# Substitutions in a helical minibinder against an anti-sigma factor antagonist

The starting design is a 63-residue minibinder that lays two helices against its target, an anti-sigma factor antagonist.

Target sequence: MSPLNITTRDAGTGPVLEISGELDYANVSALQKRLDGLTLRQGQRLVLDMRGLEFCDSSGITALLAARGRAEAVQAEIALAAVPANTLRVLRIVGLDQIFTIHPDSETATRP

Starting design: SEERKKRLKEEFRNFVKDERKFMKEQGKKLKKRGKLEEYEELREIFANDFRIKRRKVLRKLRQ

Predicted structure:
């Protein structure tokens, strides 16, 4: 499993955070710090692209909720893209699939 | 070094505490709603997460 890596790109709709490797207890603060430094404006859409995510524990799930809270605080949207099957299964079991917009890939998630 | 090993063990213990807390909270909700199959599935997913992390920590402790 690879260490956590987060890169940011701009799409026309807003920022896309590309999250790869392990997202867990030991490193979720790195995601939160990246979100704190992010310019996110009202009406934009924050996309979390999870195509490269290899591991996600309960702390990782909680960090997704925190990202949602941050988008809401500035009246921006949030979407998850390319959620790995194991992570999606946990989201569905705990009912969080009902509060996240989930797309198959970041191309779909960044359509106006 | 001994400090590196102590840190690795502490990280693992904290991982276990957080997973147990999440499982306790979500498990209570699932059981209350009669969703026992989903509860067992969640337990199995987290048991696998535990095995993955335990192997990784043990490997790092041997280095």
């Amino acid at each position: 499993m690879s260490p956590l890596n987060i890169t940011t790109r701009d799409a026309g709709t807003g920022p896309v955070l590309e999250i790869s490797g392990e997202l867990d207890y030991a490193n979720v603060s790195a995601l939160q710090k990246r979100l704190d430094g992010l310019t996110l404006r009202q009406g934009q859409r924050l996309v979390l692209d999870m195509r490269g995510l290899e591991f996600c524990d309960s702390s990782g799930i909680t960090a997704l909720l925190a990202a949602r809270g941050r988008a809401e605080a500035v009246q921006a949207e949030i979407a998850l893209a390319a959620v790995p099957a194991n992570t999606l299964r946990v989201l569905r079991i705990v009912g969080l699939d009902q509060i996240f917009t989930i797309h198959p890939d970041s191309e779909t998630a960044t359509r106006p | 070094s001994e400090e590196r090993k102590k840190r690795l063990k502490e990280e693992f213990r904290n991982f276990v505490k957080d997973e147990r807390k999440f499982m306790k909270e979500q498990g209570k909700k699932l059981k209350k709603r009669g969703k026992l199959e989903e509860y067992e599935e969640l337990r199995e997913i987290f048991a696998n997460d535990f095995r993955i992390k335990r192997r990784k920590v043990l490997r790092k402790l041997r280095q």

Binder helix 1 runs from target Y25, past D57, S58 and S59, to a hydrophobic patch at I93 and V94. Helix 2 returns across target R89, V90 and F55 to the acidic E22 and D24. All structures and binding effects described here, however plausible, are computed and have not been measured.

## 1. F22E

Binder F22 rests against target S58 and V94. With glutamate in its place, computed binding goes down sharply. The mutant has no reliable docked position, probably because a charge is poorly accommodated where the ring covered a nonpolar surface. The starting sequence remains the working design.

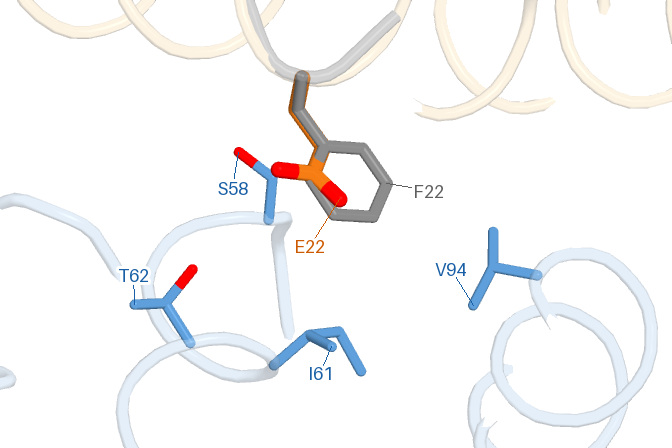
F22E overlaid on the earlier pose, with the old side chain in gray, the new one in orange and target S58, I61, T62 and V94 in blue. Each close-up shows one of several predicted models, with close polar atoms joined by dashes; some don't hold up in repeat predictions, and the text doesn't count them.

## 2. E11D/L30P

Binder E11 grazes target Y25 and A26, while binder L30 lies against target I93. The pair is strongly disfavored by the calculation, and no dependable complex emerges. Proline plausibly disrupts helix 1, although the two substitutions are not separated.

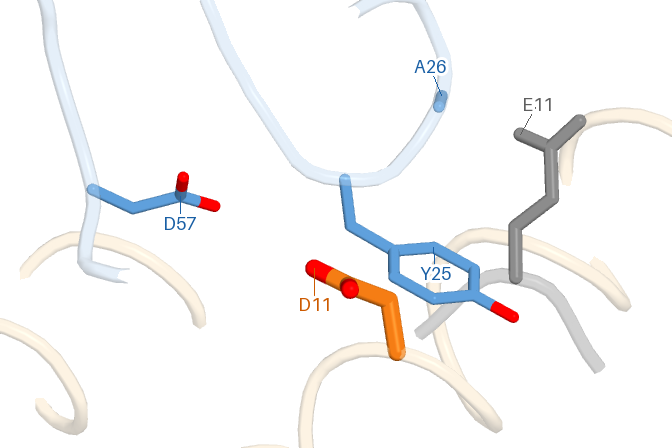
E11D overlaid on the earlier pose, near target Y25, A26 and D57.

## 3. N14G

Binder N14, in helix 1, leans on the target's loop residue Y25. Removing its side chain makes the modelled interaction much stronger. G14 only brushes Y25, and binder F15 now meets that ring. A likely explanation is that asparagine crowded the tyrosine and glycine gives it room. N14G enters the working design.

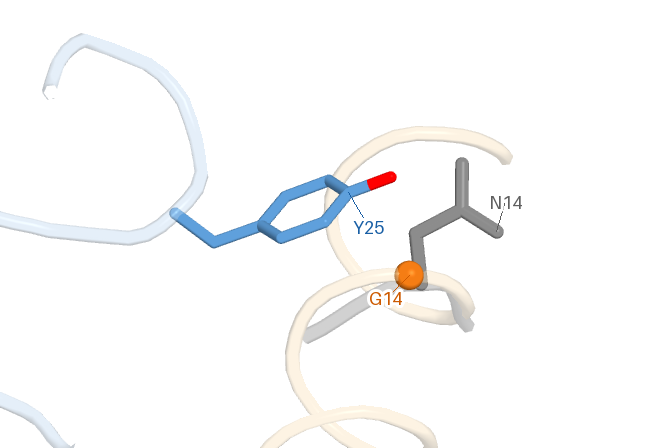
N14G beside target Y25.

## 4. E11N/E19Q

Binder E11 has only marginal contact with target Y25 and A26, and binder E19 hydrogen-bonds to the side chain and backbone of target S58. The predicted effect of replacing both acids with amides is positive. N11 settles against A26, whereas Q19 hardly reaches S58. Less negative charge near target D57 may outweigh the lost hydrogen bonds, but neither substitution can be credited alone. Both are carried forward.

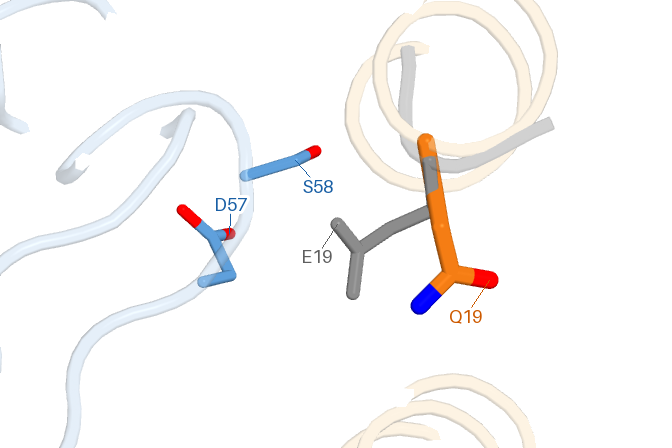
E19Q beside target D57 and S58.

## 5. Q26W

Binder Q26 sits against target V94. Tryptophan leaves computed binding about the same. W26 reaches target L96 as well as V94, and binder Q19 gains a backbone hydrogen bond with target S58. However, binder F15 and L42 lose touch with target Y25 and I93, respectively, so gains and losses may cancel. Q26 stays.

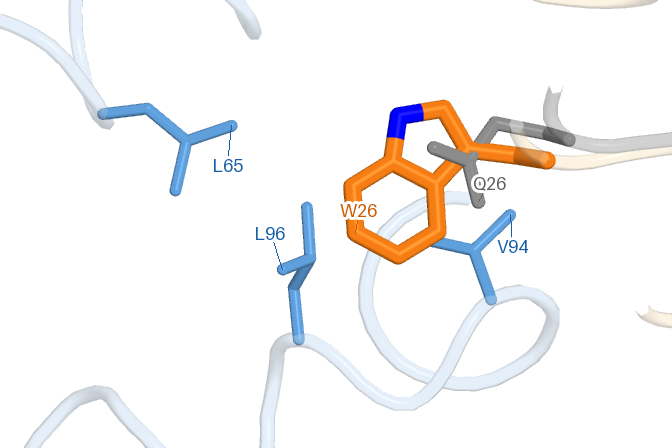
Q26W with target L65, V94 and L96.

## 6. F22A/Q26R

Binder F22 covers target S58, I61 and V94, and binder Q26 also touches V94. This mutant is predicted to be very harmful and cannot be placed on the target with confidence. Loss of the aromatic ring is a likely cause, in keeping with F22E, though arginine beside the hydrophobic patch may contribute.

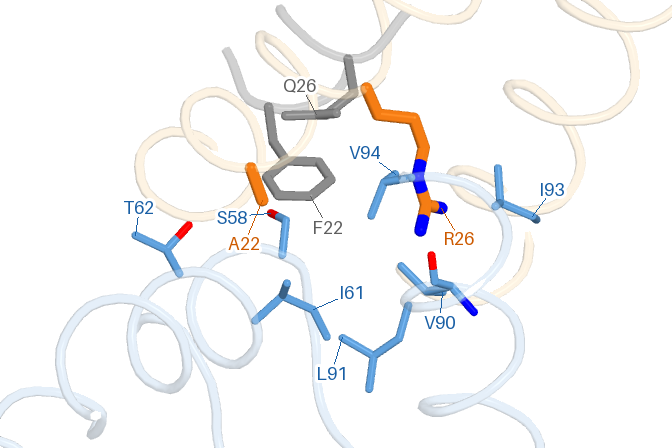
F22A/Q26R overlaid on the earlier pose, with target residues including S58, I61, I93 and V94.

## 7. G14Y/Q26W

Binder G14 skims target Y25, and binder Q26 contacts target V94. With large aromatics at both positions, the modelled interaction gets much weaker. Y14 presses on Y25, and W26 on V94 and target L96. Binder F22 gains target V90, but binder F15, L42 and I52 part from target Y25, I93 and F55, respectively. Since Q26W alone is neutral, G14Y is the probable cause, again suggesting that Y25 needs room.

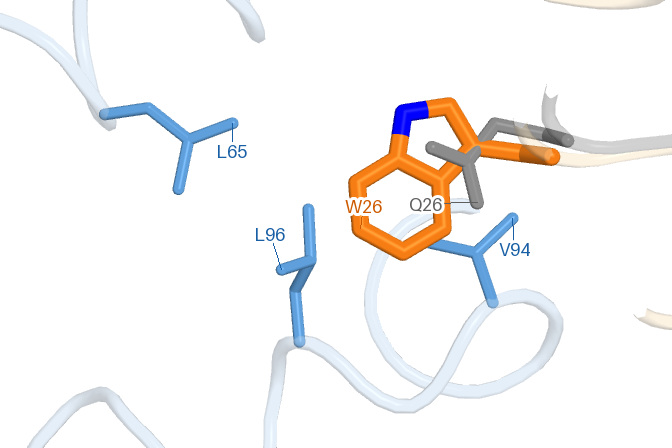
The Q26W site of the double mutant, with target L65, V94 and L96.

## 8. E41D

Binder E41, in helix 2, lies against target R89 and I93 and forms a salt bridge with the arginine. Shortening it is predicted to be harmless, with no gain either. D41 loses the bridge and scarcely reaches either residue, which suggests that these contacts add little. The working design keeps E41.

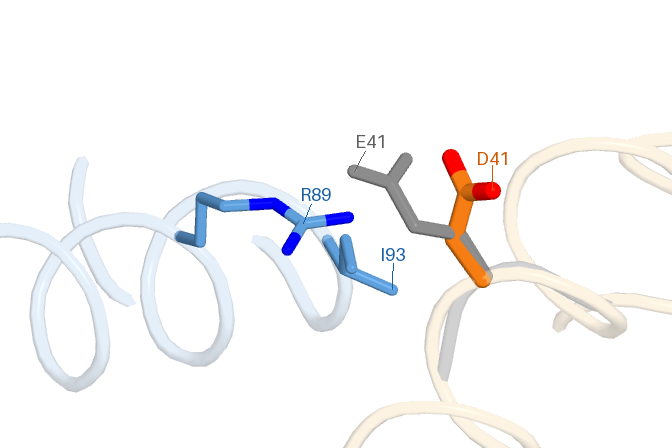
E41D with target R89 and I93.

## 9. Q19Y/E41Y

Binder Q19 lightly touches target S58, while binder E41 pairs with target R89 and contacts I93. Computed binding goes down steeply with tyrosine at both sites. No trustworthy pose is available to explain why. A bulky ring may not fit near S58, but an effect at binder position 41 cannot be excluded.

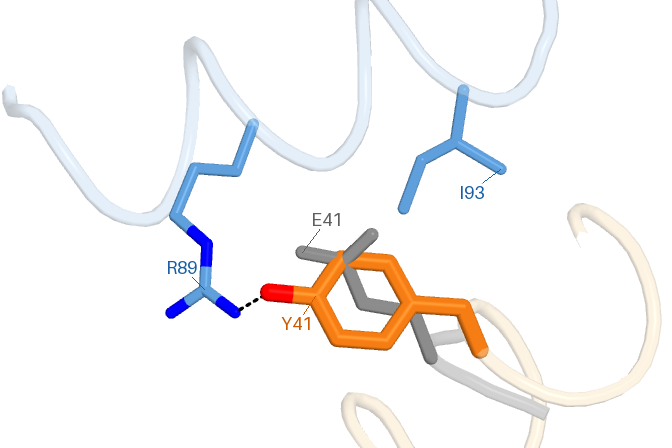
E41Y with target R89 and I93.

## 10. F15V/L42V

Binder F15 contacts target Y25 and D57, and binder L42 contacts target V90 and I93. The calculation strongly disfavors the two valines and finds no convincing bound arrangement. Valine is shorter and less suited to helices than either original residue, so packing or helix stability may suffer at either site.

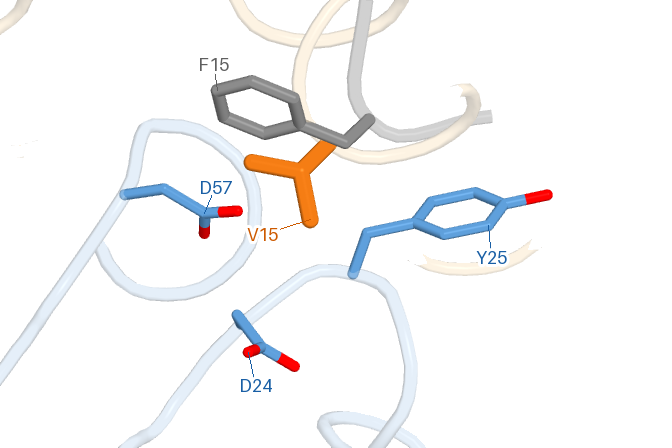
F15V with target D24, Y25 and D57.

## 11. D18P/D49N

Binder D18 touches target Y25 and hydrogen-bonds to S59, while binder D49 rests on target F55. The predicted effect is negative. P18 has a backbone hydrogen bond with target S58 in place of the old contacts, and N49 stays on F55. Binder F15 shifts from Y25 to F55 and binder Q19 engages target D57, while contacts with target A26 and I61 are lost. Proline may distort helix 1, although its effect is not isolated.

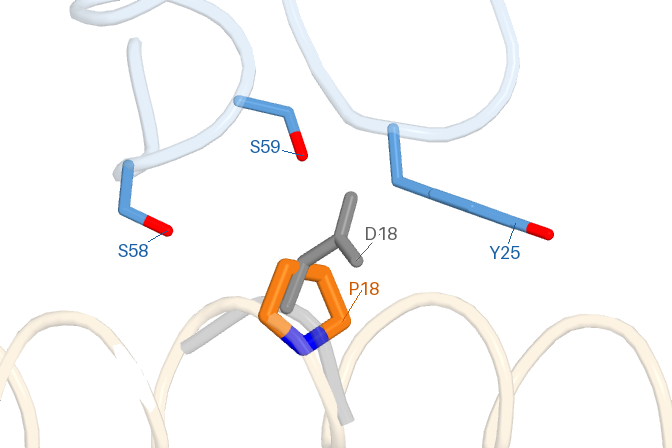
D18P with target Y25, S58 and S59.

## 12. D49Q

Binder D49, in helix 2, contacts only target F55. With glutamine, computed binding goes up. Q49 keeps F55, reaches target D57 and hydrogen-bonds to the backbone of target C56. Binder D18 and Q19 also gain hydrogen bonds with target S58. The longer, neutral side chain probably helps by reaching the loop backbone while removing a negative charge near an acidic surface. D49Q joins the working design.

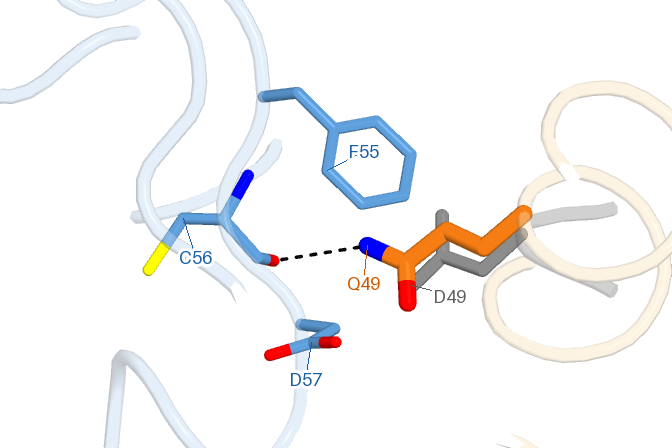
D49Q with target F55, C56 and D57.

## 13. I45L

Binder I45 sits on target V90. The modelled interaction is essentially unchanged by leucine. L45 contacts target R89 instead, and binder F46 takes up V90, which may compensate. I45 is retained.

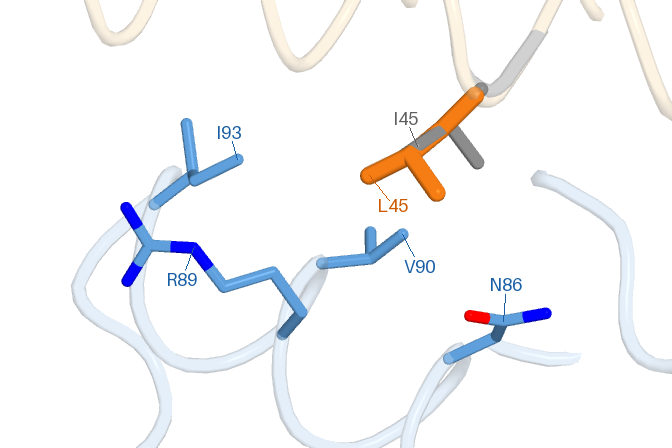
I45L with target N86, R89, V90 and I93.

## 14. Q26N

Binder Q26 borders target V94. The shorter amide is predicted to be neutral. N26 still reaches V94, and binder F22 adds a contact with target V90. Together with Q26W, this suggests that size matters little here. The substitution is not adopted.

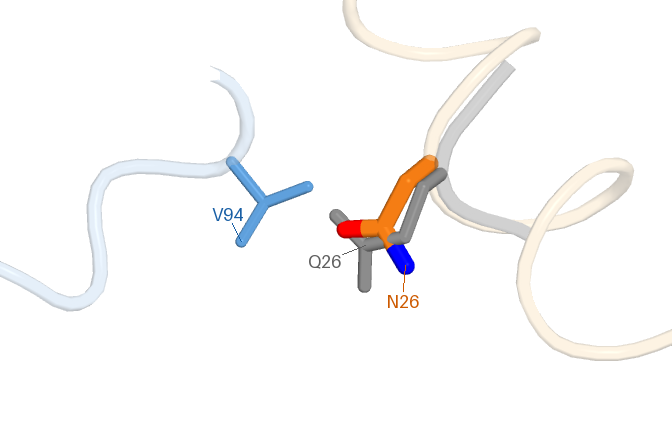
Q26N beside target V94.

## 15. F15M/Q19E

Binder F15 lies against target Y25 and D57, and binder Q19 hydrogen-bonds to target S58. The pair is disfavored by the calculation. M15 keeps only Y25, and E19 merely grazes S58. Binder F46 gains target V90, but binder D18, I52 and K53 lose their hydrogen bond or packing with target S58, F55 and D24, respectively. Restored negative charge near D57, loss of the ring, or both could be responsible.

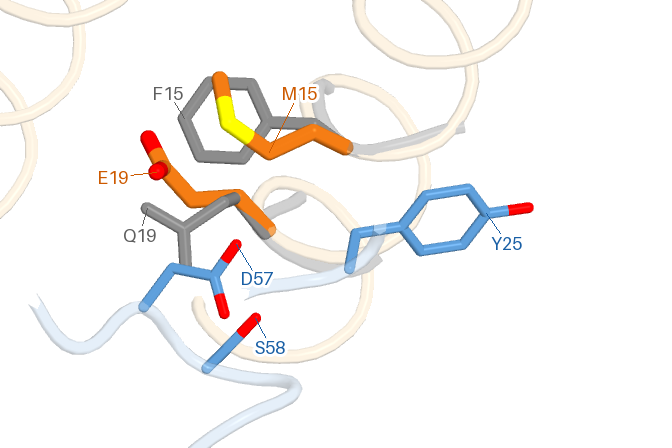
F15M/Q19E with target Y25, D57 and S58.

## 16. F46R

Binder F46 reaches from helix 2 to target S58. Arginine makes the modelled interaction weaker. R46 finds no lasting partner on the target, binder D18 loses its backbone hydrogen bond with S58, and binder F22 leaves target I61. The phenylalanine therefore seems to support the middle of the interface beyond its own contact.

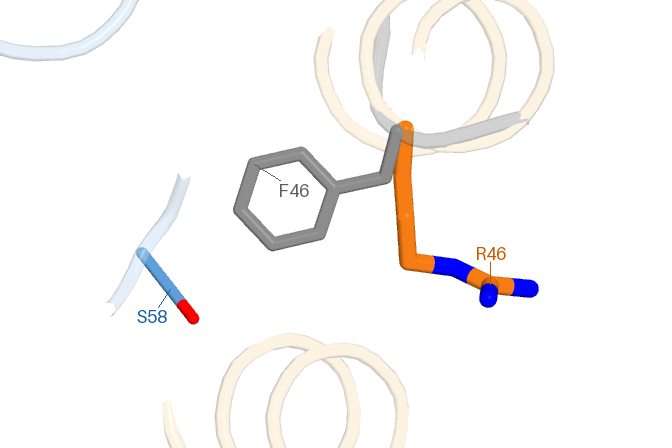
F46R near target S58.

## 17. L30E/E41K

Binder L30 and E41 both touch target I93, and E41 forms a salt bridge with target R89. The mutant is predicted to be harmful. E30 makes no stable target contact, K41 puts a positive charge near R89, and binder D18 and Q19 lose their hydrogen bonds with target S58. Given the tolerance of E41D, repulsion or lost hydrophobic cover is a likelier cause than the missing bridge.

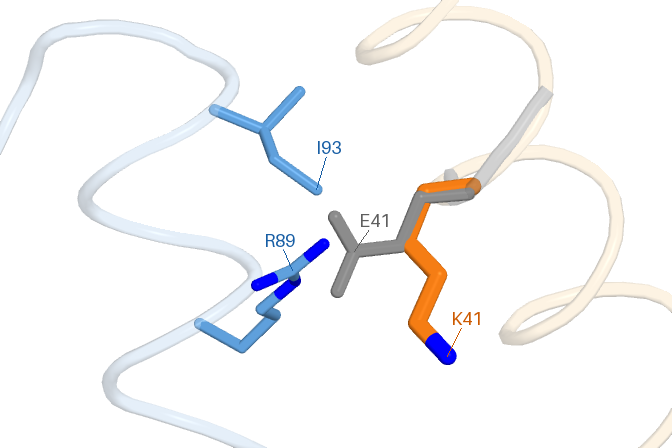
E41K with target R89 and I93.

## 18. D18N

Binder D18 contacts target Y25 and hydrogen-bonds with S58 and S59. Computed binding holds steady with asparagine. N18 preserves all of these interactions, so shape and hydrogen bonding appear to matter more than charge. The working design keeps D18.

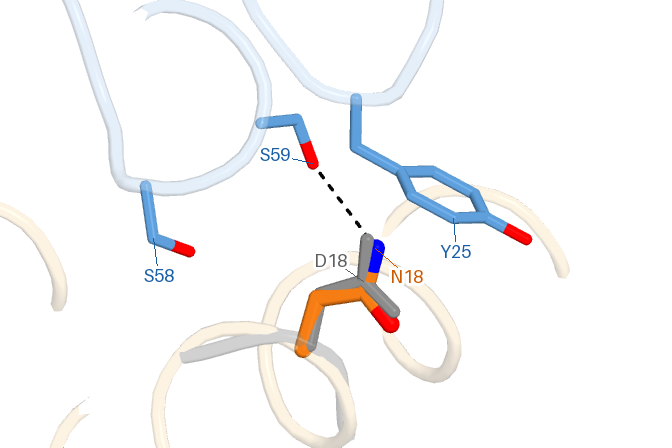
D18N with target Y25, S58 and S59.

## 19. L30F/K53R

Binder L30 touches target I93. Binder K53 forms salt bridges with target E22 and D24 and lies along D24 and F55. Computed binding goes down with these larger side chains. F30 keeps I93, and R53 keeps the bridges and F55, but packing against D24 is lost, as is the backbone hydrogen bond between binder D18 and target S58. These small changes do not clearly explain the result or single out either substitution.

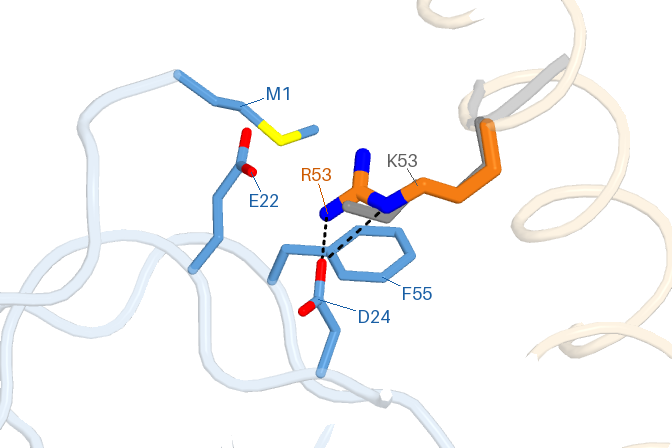
K53R with target M1, E22, D24 and F55.

## The final design and what the target favors

The best design is mutant 12, which carries E11N/N14G/E19Q/D49Q relative to the start. Its predicted binding is much stronger, and its interface is modelled with confidence.

Final design: SEERKKRLKENFRGFVKDQRKFMKEQGKKLKKRGKLEEYEELREIFANQFRIKRRKVLRKLRQ

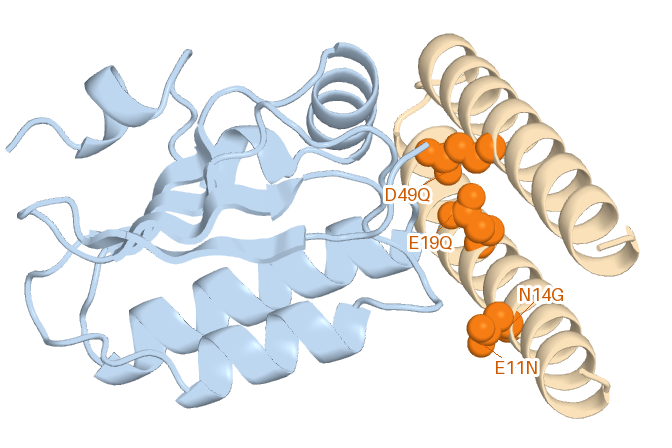
The final complex, with the target in pale blue, the binder in pale orange and the side chains that differ from the start as orange spheres.

At the center of the interface, the predictions favor keeping binder F22, over target I61 and V94, and binder F46, beside target S58. Binder L30, L42 and I45 extend the hydrophobic cover to target V90 and I93, and binder F15 meets target Y25 and D57. The case for F15, L30 and L42 rests on double mutants only.

Along the target's loops, the calculation favors glycine at binder position 14, facing Y25, and glutamine at binder position 49, reaching the C56 backbone. Neutral amides at binder positions 11 and 19 are favored as a pair, and either aspartate or asparagine serves at 18. Binder K53 and K56 complement the acidic patch formed by target E22 and D24, though their contribution is not isolated. Binder positions 26, 41 and 45 tolerate some variation without predicted gain.

The predictions argue against a charge in place of binder F22 or F46 and against bulk at position 14. Less directly, paired substitutions caution against proline in helix 1, an acid near target D57 or I93, and a positive charge beside target R89.